# Side-chain preferences of a nanobody against an actinomycete methyltransferase-family domain

A binder at this site must accommodate acidic, basic and hydrophobic side chains lying close together on helices and loops. Burying a charge costs hydration, so nonpolar packing has to be balanced with suitable polar partners. The target is a methylated-DNA-[protein]-cysteine S-methyltransferase DNA binding domain-containing protein from Actinomycetes, and the binder is a 118-residue nanobody. All structures and effects described here are computed, and none is measured.

Target sequence: MTSLEQPPDSAPGRDPAGFGGLVAAVVRAIPAGRVLSYGDIAELLERGGPRQVAAVMAAGAPGTAGWPWWRVVRADGSLPERLRPAALAEYRAEGTPLRAAADRPDMRRARWTPDAGELGELDRLHAALSVRRDPMDA

Starting nanobody: QVQLQESGGGLVQAGGSLRLSCAASAADFYSLRLGWYRQAPGKERAAAAAANSFGRTKAADSVKGRFTISRDNAKNTVYLQMNSLKPEDTAVYYCAASDQYGRDPDYWGQGTQVTVSS

Computed backbone of the complex, before any changes:
């Protein structure tokens, strides 16, 4: 081990629908009143980077009806201006901690930190997309 | 701006255990990637264990199963539990942090000496 963590893969595997589905599954797992940044999702998945996650968010996830898009934000807690009024309504409804200016989540208080069980679920999702399985394990 | 201070080093007999602590002064400790590095006499500094900002952990092969990194975000503290210590574990142990995913550490403590005697 030569660094604190492995660099992210340059590509998020060879199945873009699989990566998008994994991002969507993480997004749906974010509790009401909590948020993650694009980079946070990439770090949880240990795959891709913030730009690839943002692309999934912009394109919409598979099975997007009712998904909580407002719970995924930039690193500073912001969203594109046109989405802000709708997102603020959702944050108020969910009790998401907001900055004093009430314009976006207070990331220090609102960032989701999964517990051990929740991390276990995310690990199962990560393993499902892994292409690093030994072929002899079939 | 991140400041790190290690404690808990000392002299211990082979087979013993020791717990290192690293107190962080950081506005956003929850978002840091944290690690323990060590430098034995005459050797280059090498990673021993790491924890990302969500608590996922890795350990170097040489310490796997013996060293466990953990973090307590409420106390702004990262720990290294060292069990089954060997004389080869003798080193200065450094706490380190990165504020960006996938990056080498930018912030370092002053180090704490761990000496394992036969």
């Amino acid at each position: 081990m030569t660094s604190l963590e492995q660099p992210p893969d340059s590509a998020p595997g060879r199945d873009p629908a699989g990566f998008g589905g994994l991002v969507a599954a993480v997004v749906r797992a974010i509790p009401a009143g909590r948020v993650l940044s694009y980079g946070d999702i990439a770090e949880l998945l240990e795959r891709g980077g913030p730009r690839q996650v943002a692309a999934v968010m912009a394109a919409g996830a598979p099975g997007t009806a009712g998904w909580p898009w407002w719970r995924v934000v930039r690193a500073d807690g912001s969203l594109p201006e046109r989405l802000r009024p709708a997102a603020l309504a959702e944050y108020r409804a969910e009790g998401t901690p907001l900055r004093a200016a009430a314009d976006r989540p207070d990331m220090r208080r609102a960032r989701w930190t999964p517990d051990a069980g929740e991390l276990g679920e995310l690990d199962r999702l990560h393993a499902a997309l892994s292409v690093r399985r030994d072929p002899m394990d079939a | 701006q991140v400041q790190l201070q290690e404690s808990g080093g000392g002299l211990v007999q082979a087979g013993g255990s020791l717990r290192l602590s690293c107190a962080a002064s950081a506005a956003d400790f929850y978002s840091l990637r944290l690690g323990w590095y060590r430098q034995a006499p005459g050797k280059e500094r090498a990673a021993a264990a790491a924890a990302n900002s969500f608590g996922r952990t890795k350990a170097a092969d040489s310490v796997k199963g013996r060293f466990t990194i953990s973090r307590d975000n409420a106390k702004n503290t990262v720990y290294l539990q060292m069990n089954s210590l060997k004389p080869e574990d003798t080193a200065v142990y450094y706490c380190a942090a990165s504020d960006q995913y996938g990056r080498d550490p930018d912030y370092w403590g002053q180090g704490t000496q761990v000496t394992v005697s036969s």

Residues are numbered sequentially along each chain, not by an antibody scheme. Mutations are always in the binder, and each variant is compared with the template, the best design up to that point.

At the start, binder CDR1 lies against target Arg108 and Arg111. CDR2 packs on the helix bearing target Glu43, which also meets binder Arg33 and Tyr101.

## Phe54Tyr

Phe54Tyr is predicted to be severely damaging. In the template, this CDR2 ring packs against target Leu36, Asp40, Glu43, Leu44, Arg111 and Pro114. The variant yields no reliable pose, so its contacts are unknown. The added hydroxyl may lack room or a partner in this partly hydrophobic pocket.

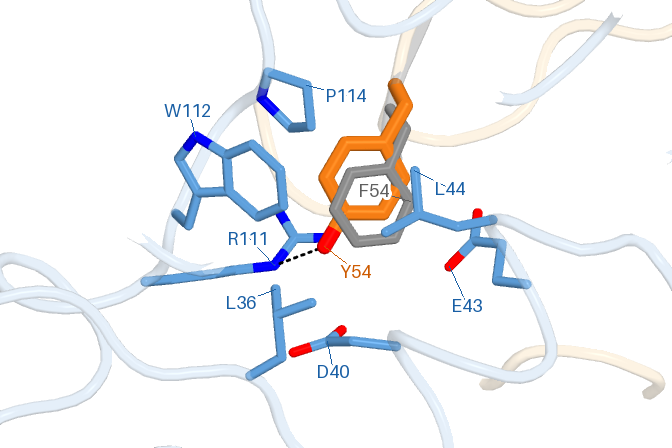
Phe54Tyr near target Leu36, Leu44 and Pro114, with the old side chain gray, the new one orange and target residues blue. Throughout, dashed lines are the polar contacts of just the one model drawn; some don't hold up in repeat predictions, and the text doesn't count them.

## Arg33Asn/Ala50Trp/Ala96Trp

Arg33Asn/Ala50Trp/Ala96Trp comes out far behind in the prediction, and the complex cannot be modelled with confidence. In the template, CDR1 Arg33 forms a salt bridge with target Glu43, CDR2 Ala50 touches target Leu4, and CDR3 Ala96 has no stable contact. Lost charge pairing or crowding by either tryptophan could be responsible.

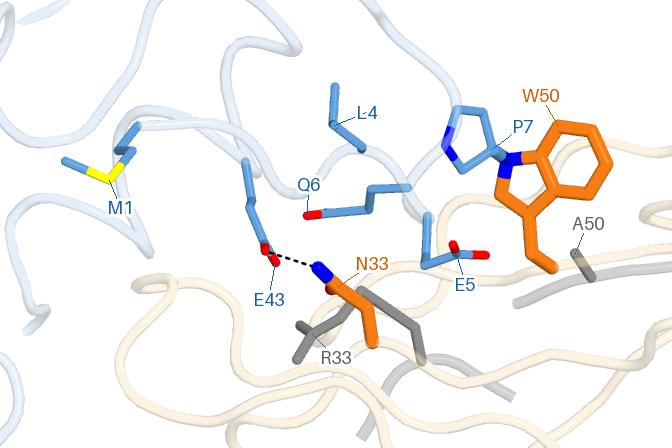
Arg33Asn and Ala50Trp, shown with target Leu4, Glu5 and Glu43.

## Asn52Thr

Asn52Thr is predicted to be damaging. Both residues pack on target Glu43 from CDR2, but the pose moves and binder Tyr30 gains a hydrogen bond to the backbone of target Arg108. The contacts do not explain the decline, although a β-branched side chain may fit this position poorly.

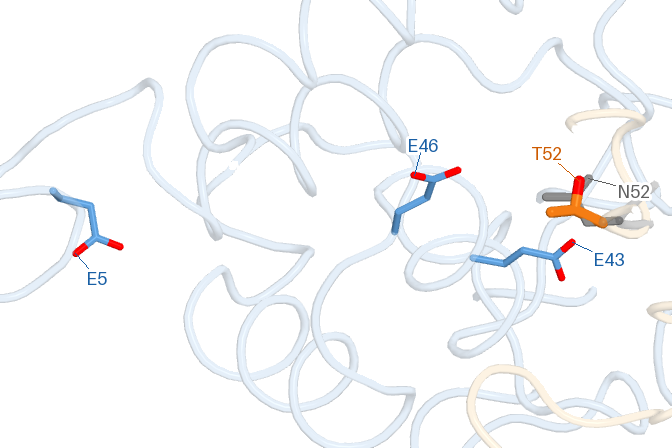
Asn52Thr beside target Glu5, Glu43 and Glu46.

## Tyr101Phe

With Tyr101Phe, the design falls behind in the prediction. The CDR3 ring stays on target Ala42 and Glu43 but trades Pro8 for Gly49 and Pro50. Since only the hydroxyl is removed, that group plausibly helps orient the ring on this polar surface.

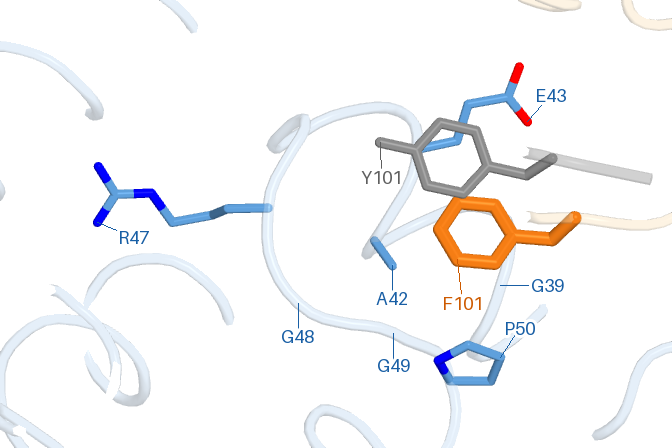
Tyr101Phe with target Ala42, Glu43, Gly49 and Pro50.

## Tyr30Trp

Tyr30Trp is predicted to be advantageous. The larger CDR1 ring keeps the packing on target Arg108 and Arg111 and extends to Met107, while binder Ser53 gains a backbone hydrogen bond to target Arg111. An indole offers a broad face for arginine and methionine side chains, which probably accounts for the gain. This variant becomes the template.

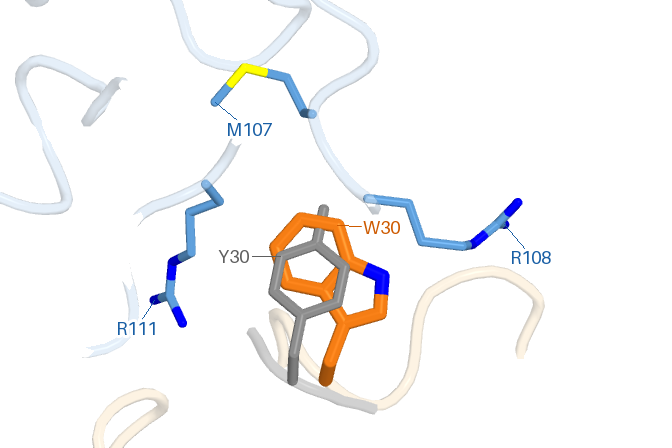
Tyr30Trp against target Met107, Arg108 and Arg111.

## Ser31Arg

Ser31Arg comes out ahead in the prediction. Serine has no persistent contact from this CDR1 position, whereas arginine hydrogen-bonds to the backbone of target Ala75. Binder Tyr101 also gains packing on target Glu46. The long side chain appears to bring a donor to a carbonyl beyond serine's reach, and the mutation is carried forward.

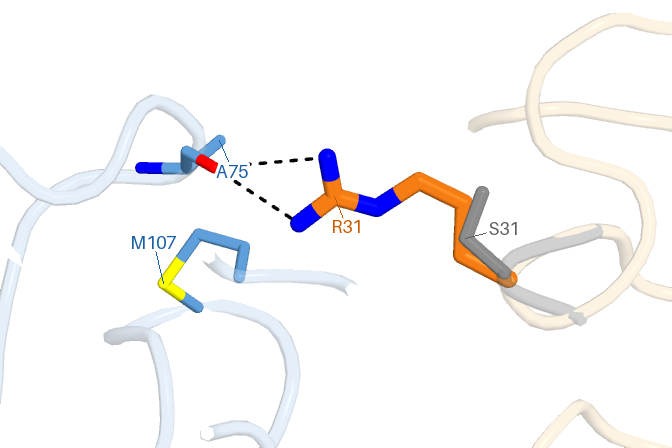
Ser31Arg near target Ala75 and Met107.

## Tyr101Ser

The prediction places Tyr101Ser behind the template. The tyrosine now packs on target Glu43 and Glu46 and hydrogen-bonds to the Glu5 backbone, and serine retains none of this. The pose shifts, and binder Ala47, Ala50 and Lys58 all leave target Leu4. Together with the phenylalanine variant, this suggests that both ring and hydroxyl matter.

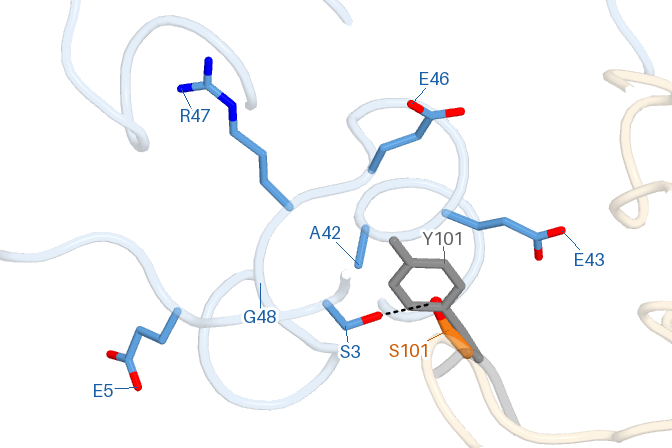
Tyr101Ser with target Glu5, Glu43 and Glu46.

## Arg31Lys/Arg56Gly/Asp104Lys

Arg31Lys/Arg56Gly/Asp104Lys is predicted to be damaging. Position 31 loses its bond to target Ala75, CDR2 position 56 loses its bond to the target Leu44 backbone and salt bridge with Asp123, and CDR3 position 104 loses its bonds to target Thr2.

The shifted binder also gives up contacts with target Leu4 and Arg108, while gaining others with Met136 and Arg47. The new contacts apparently fail to compensate, but no single mutation can be blamed.

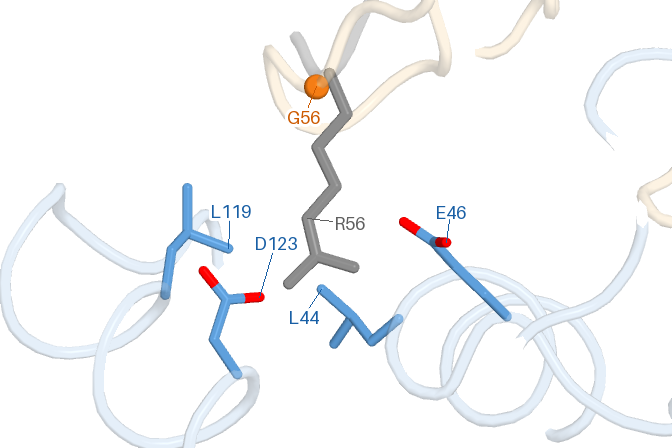
Arg56Gly with target Leu44, Glu46, Leu119 and Asp123.

## Arg33Lys/Arg56Gly/Pro105Gly

A large setback is predicted for Arg33Lys/Arg56Gly/Pro105Gly. Lys33 still touches target Glu43 but lacks the arginine's salt bridge and its packing on target Met1 and Glu5. Gly56 drops the links to target Leu44 and Asp123, and CDR3 Gly105 leaves target Met1.

The binder moves off target Leu4, although its Gln100 and Tyr101 find target Asp40 and Ala75, respectively. Lost polar anchors and looser loops may both contribute.

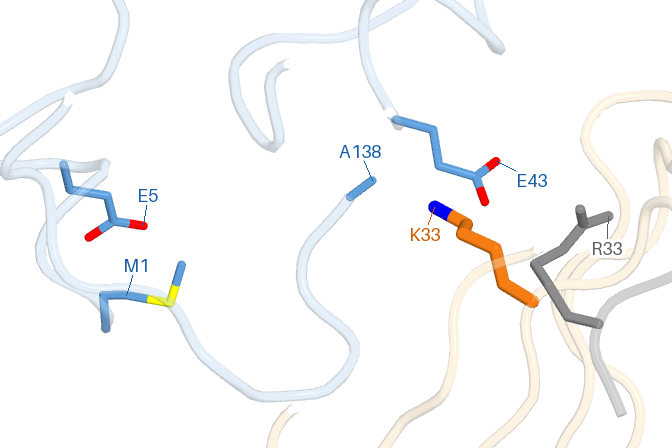
Arg33Lys with target Met1, Glu5 and Glu43.

## Arg103Gly

Arg103Gly is predicted to be tolerated, with essentially no change. The CDR3 arginine only grazes target Met1 and Thr2, and glycine only brushes target Gln6, so the side chain seems to contribute little. The template keeps Arg103.

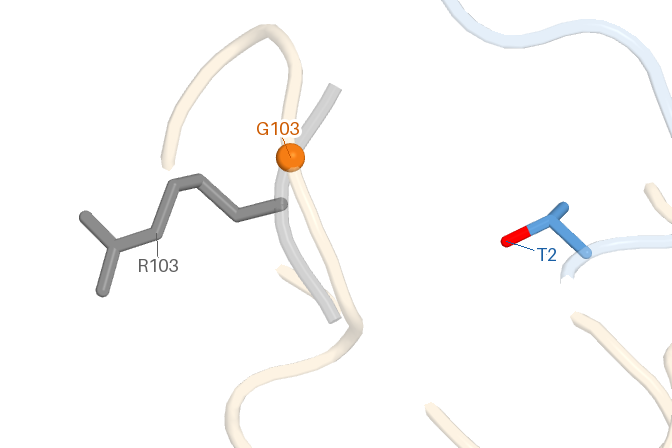
Arg103Gly near target Thr2.

## Phe54Trp/Asp104Asn/Pro105Val

Phe54Trp/Asp104Asn/Pro105Val falls far behind in the prediction and gives no dependable pose. The mutations replace the ring in the CDR2 pocket, the aspartate bonded to target Thr2 and the proline resting on target Met1. An oversized indole would be consistent with the Phe54Tyr result, but the CDR3 changes may also be at fault.

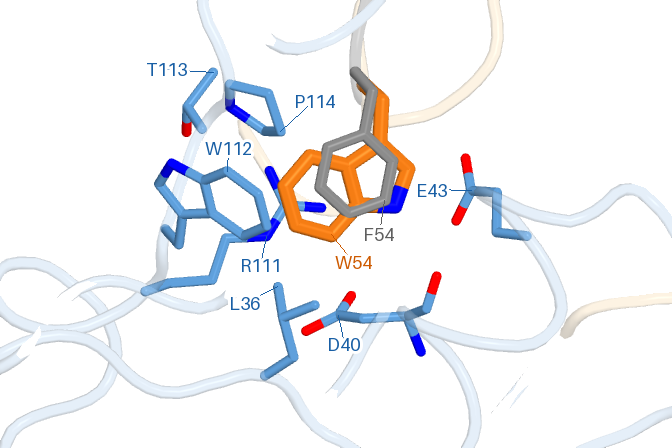
Phe54Trp laid onto the earlier design's pose, among target Leu36, Asp40, Arg111 and Pro114.

## Asn52Asp/Asp99Arg/Arg103Gly

The combination Asn52Asp/Asp99Arg/Arg103Gly comes out ahead in the prediction. Asp52 keeps the packing on target Glu43 despite their like charges, and neither Arg99 nor Gly103 in CDR3 holds a lasting contact. Binder Arg56 gains a hydrogen bond to the target Glu43 backbone and packs on target Leu44 and Leu119, while binder Asp28 loses its salt bridge with target Arg108.

The benefit may be indirect, through better seating of Arg56. Arg103Gly alone is neutral, and the other mutations are not tested singly, so the credit remains unassigned. All three enter the template.

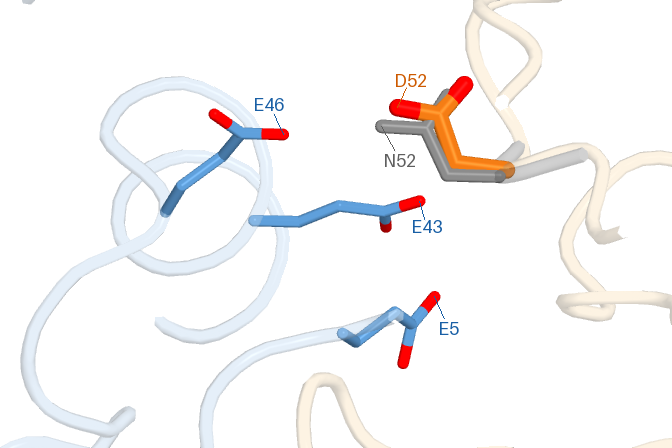
Asn52Asp beside target Glu5, Glu43 and Glu46.

## Arg31Tyr

Arg31Tyr is predicted to be damaging. Tyrosine gives up the bond to the target Ala75 backbone, instead hydrogen-bonding to target Ser37 and Asp40 and packing on Asp40 and Arg111. Binder Arg33 gains a salt bridge with target Asp40 but also approaches the like-charged Arg111. This repulsion and the lost backbone bond may outweigh the added contacts.

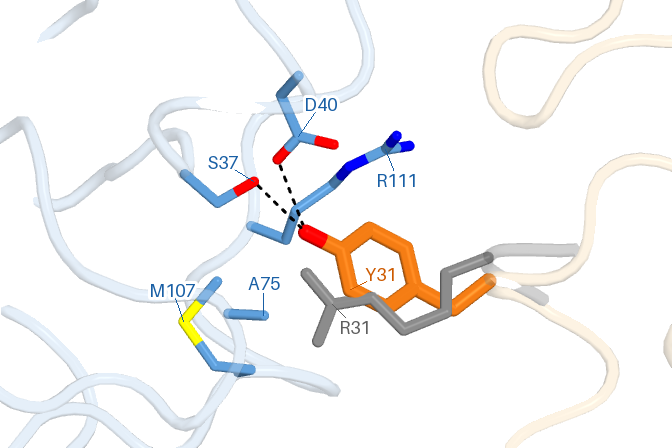
Arg31Tyr with target Ser37, Asp40, Ala75 and Arg111.

## Asp52Thr

Asp52Thr trails the template in the prediction. Threonine still packs on target Glu43 and removes the charge repulsion. However, binder Arg56 loses target Leu119 and the Glu43 backbone, pairing with target Glu46 instead. Threonine thus fares worse than both asparagine and aspartate, suggesting that shape matters more here than charge.

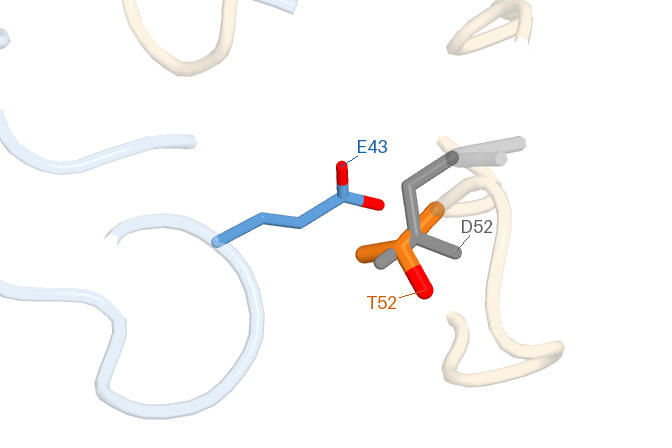
Asp52Thr next to target Glu43.

## Phe54Met

For Phe54Met, the predicted damage is large. Methionine keeps the contacts with target Asp40, Glu43, Leu44 and Arg111 but misses Leu36 and Pro114. Hydrophobicity alone seems insufficient, as a flexible chain does not fill the pocket like a flat phenyl ring.

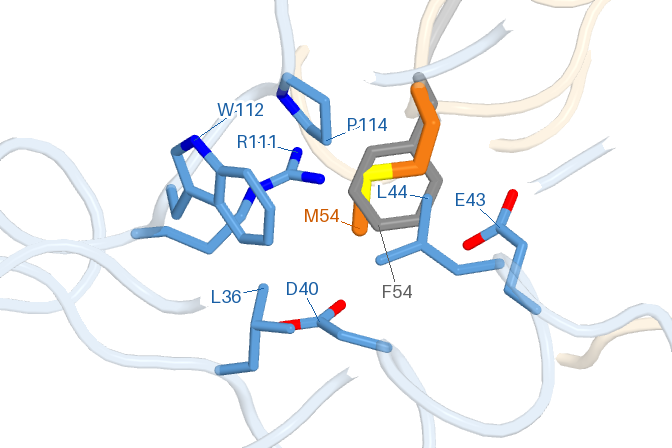
Phe54Met among target Leu36, Leu44, Arg111 and Pro114.

## Asp52Phe/Ser53Thr/Gln100Ala

Asp52Phe/Ser53Thr/Gln100Ala is predicted to be strongly damaging. Phe52 adds packing on target Glu5 to that on Glu43. CDR2 Thr53 packs on target Glu43 and keeps most of the serine's hydrogen bonding, but loses its backbone bond to target Arg111. CDR3 position 100 has no stable contact before or after.

Binder Arg33 loses packing on target Glu43, and binder Arg56 leaves target Leu119 for Glu46. Binder Phe54 gains a backbone bond to target Glu43, and binder Tyr101 touches target Ala42. Added bulk around Glu43 may be the problem, though the mutations cannot be separated.

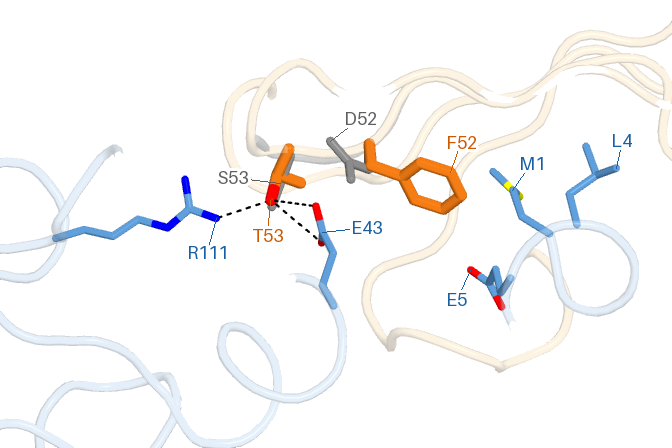
Ser53Thr and Asp52Phe with target Glu5, Glu43 and Arg111.

## The resulting design

The best design carries Tyr30Trp/Ser31Arg/Asn52Asp/Asp99Arg/Arg103Gly. It comes out far ahead of the starting nanobody in the prediction, with a confidently modelled interface.

Final nanobody: QVQLQESGGGLVQAGGSLRLSCAASAADFWRLRLGWYRQAPGKERAAAAAADSFGRTKAADSVKGRFTISRDNAKNTVYLQMNSLKPEDTAVYYCAASRQYGGDPDYWGQGTQVTVSS

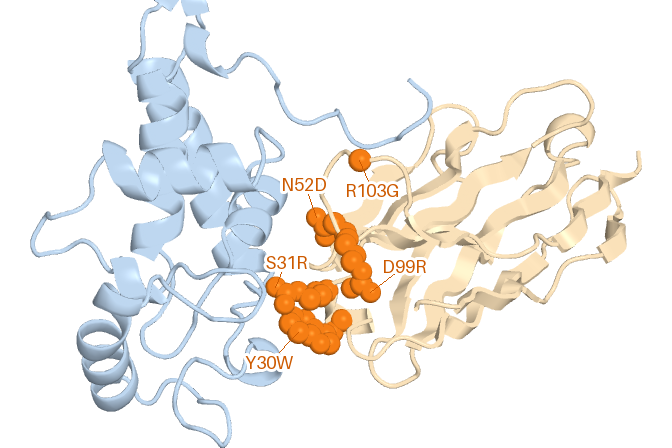
The whole final complex, with the target pale blue, the binder pale orange and side chains that differ from the start as orange spheres.

## What the target wants from a binder

The predictions favor phenylalanine at binder position 54, in the pocket lined by target Leu36, Leu44 and Pro114. They also favor tryptophan at 30 against target Met107, Arg108 and Arg111, arginine at 31 reaching the target Ala75 backbone, and tyrosine at 101, combining packing with backbone hydrogen bonds near target Glu46.

Target Glu43 is the polar hub. In the final model it pairs with binder Arg33, hydrogen-bonds to binder Ser53 and Arg56, and accepts a compact aspartate at 52. These polar partners look worth keeping, although Arg33, Ser53 and Arg56 are changed only in combinations. Binder Ala47, Ala50 and Lys58 cover target Leu4, and variants that lose this packing fall behind, whereas the side chain at 103 appears dispensable.

The predictions disfavor a larger, hydroxylated or flexible residue at 54, threonine at 52, tyrosine at 31, and removal of the ring or hydroxyl at 101. Extra contacts or relief of a charge clash do not by themselves improve predicted binding, so each mutation is best judged together with its effect on neighbouring side chains.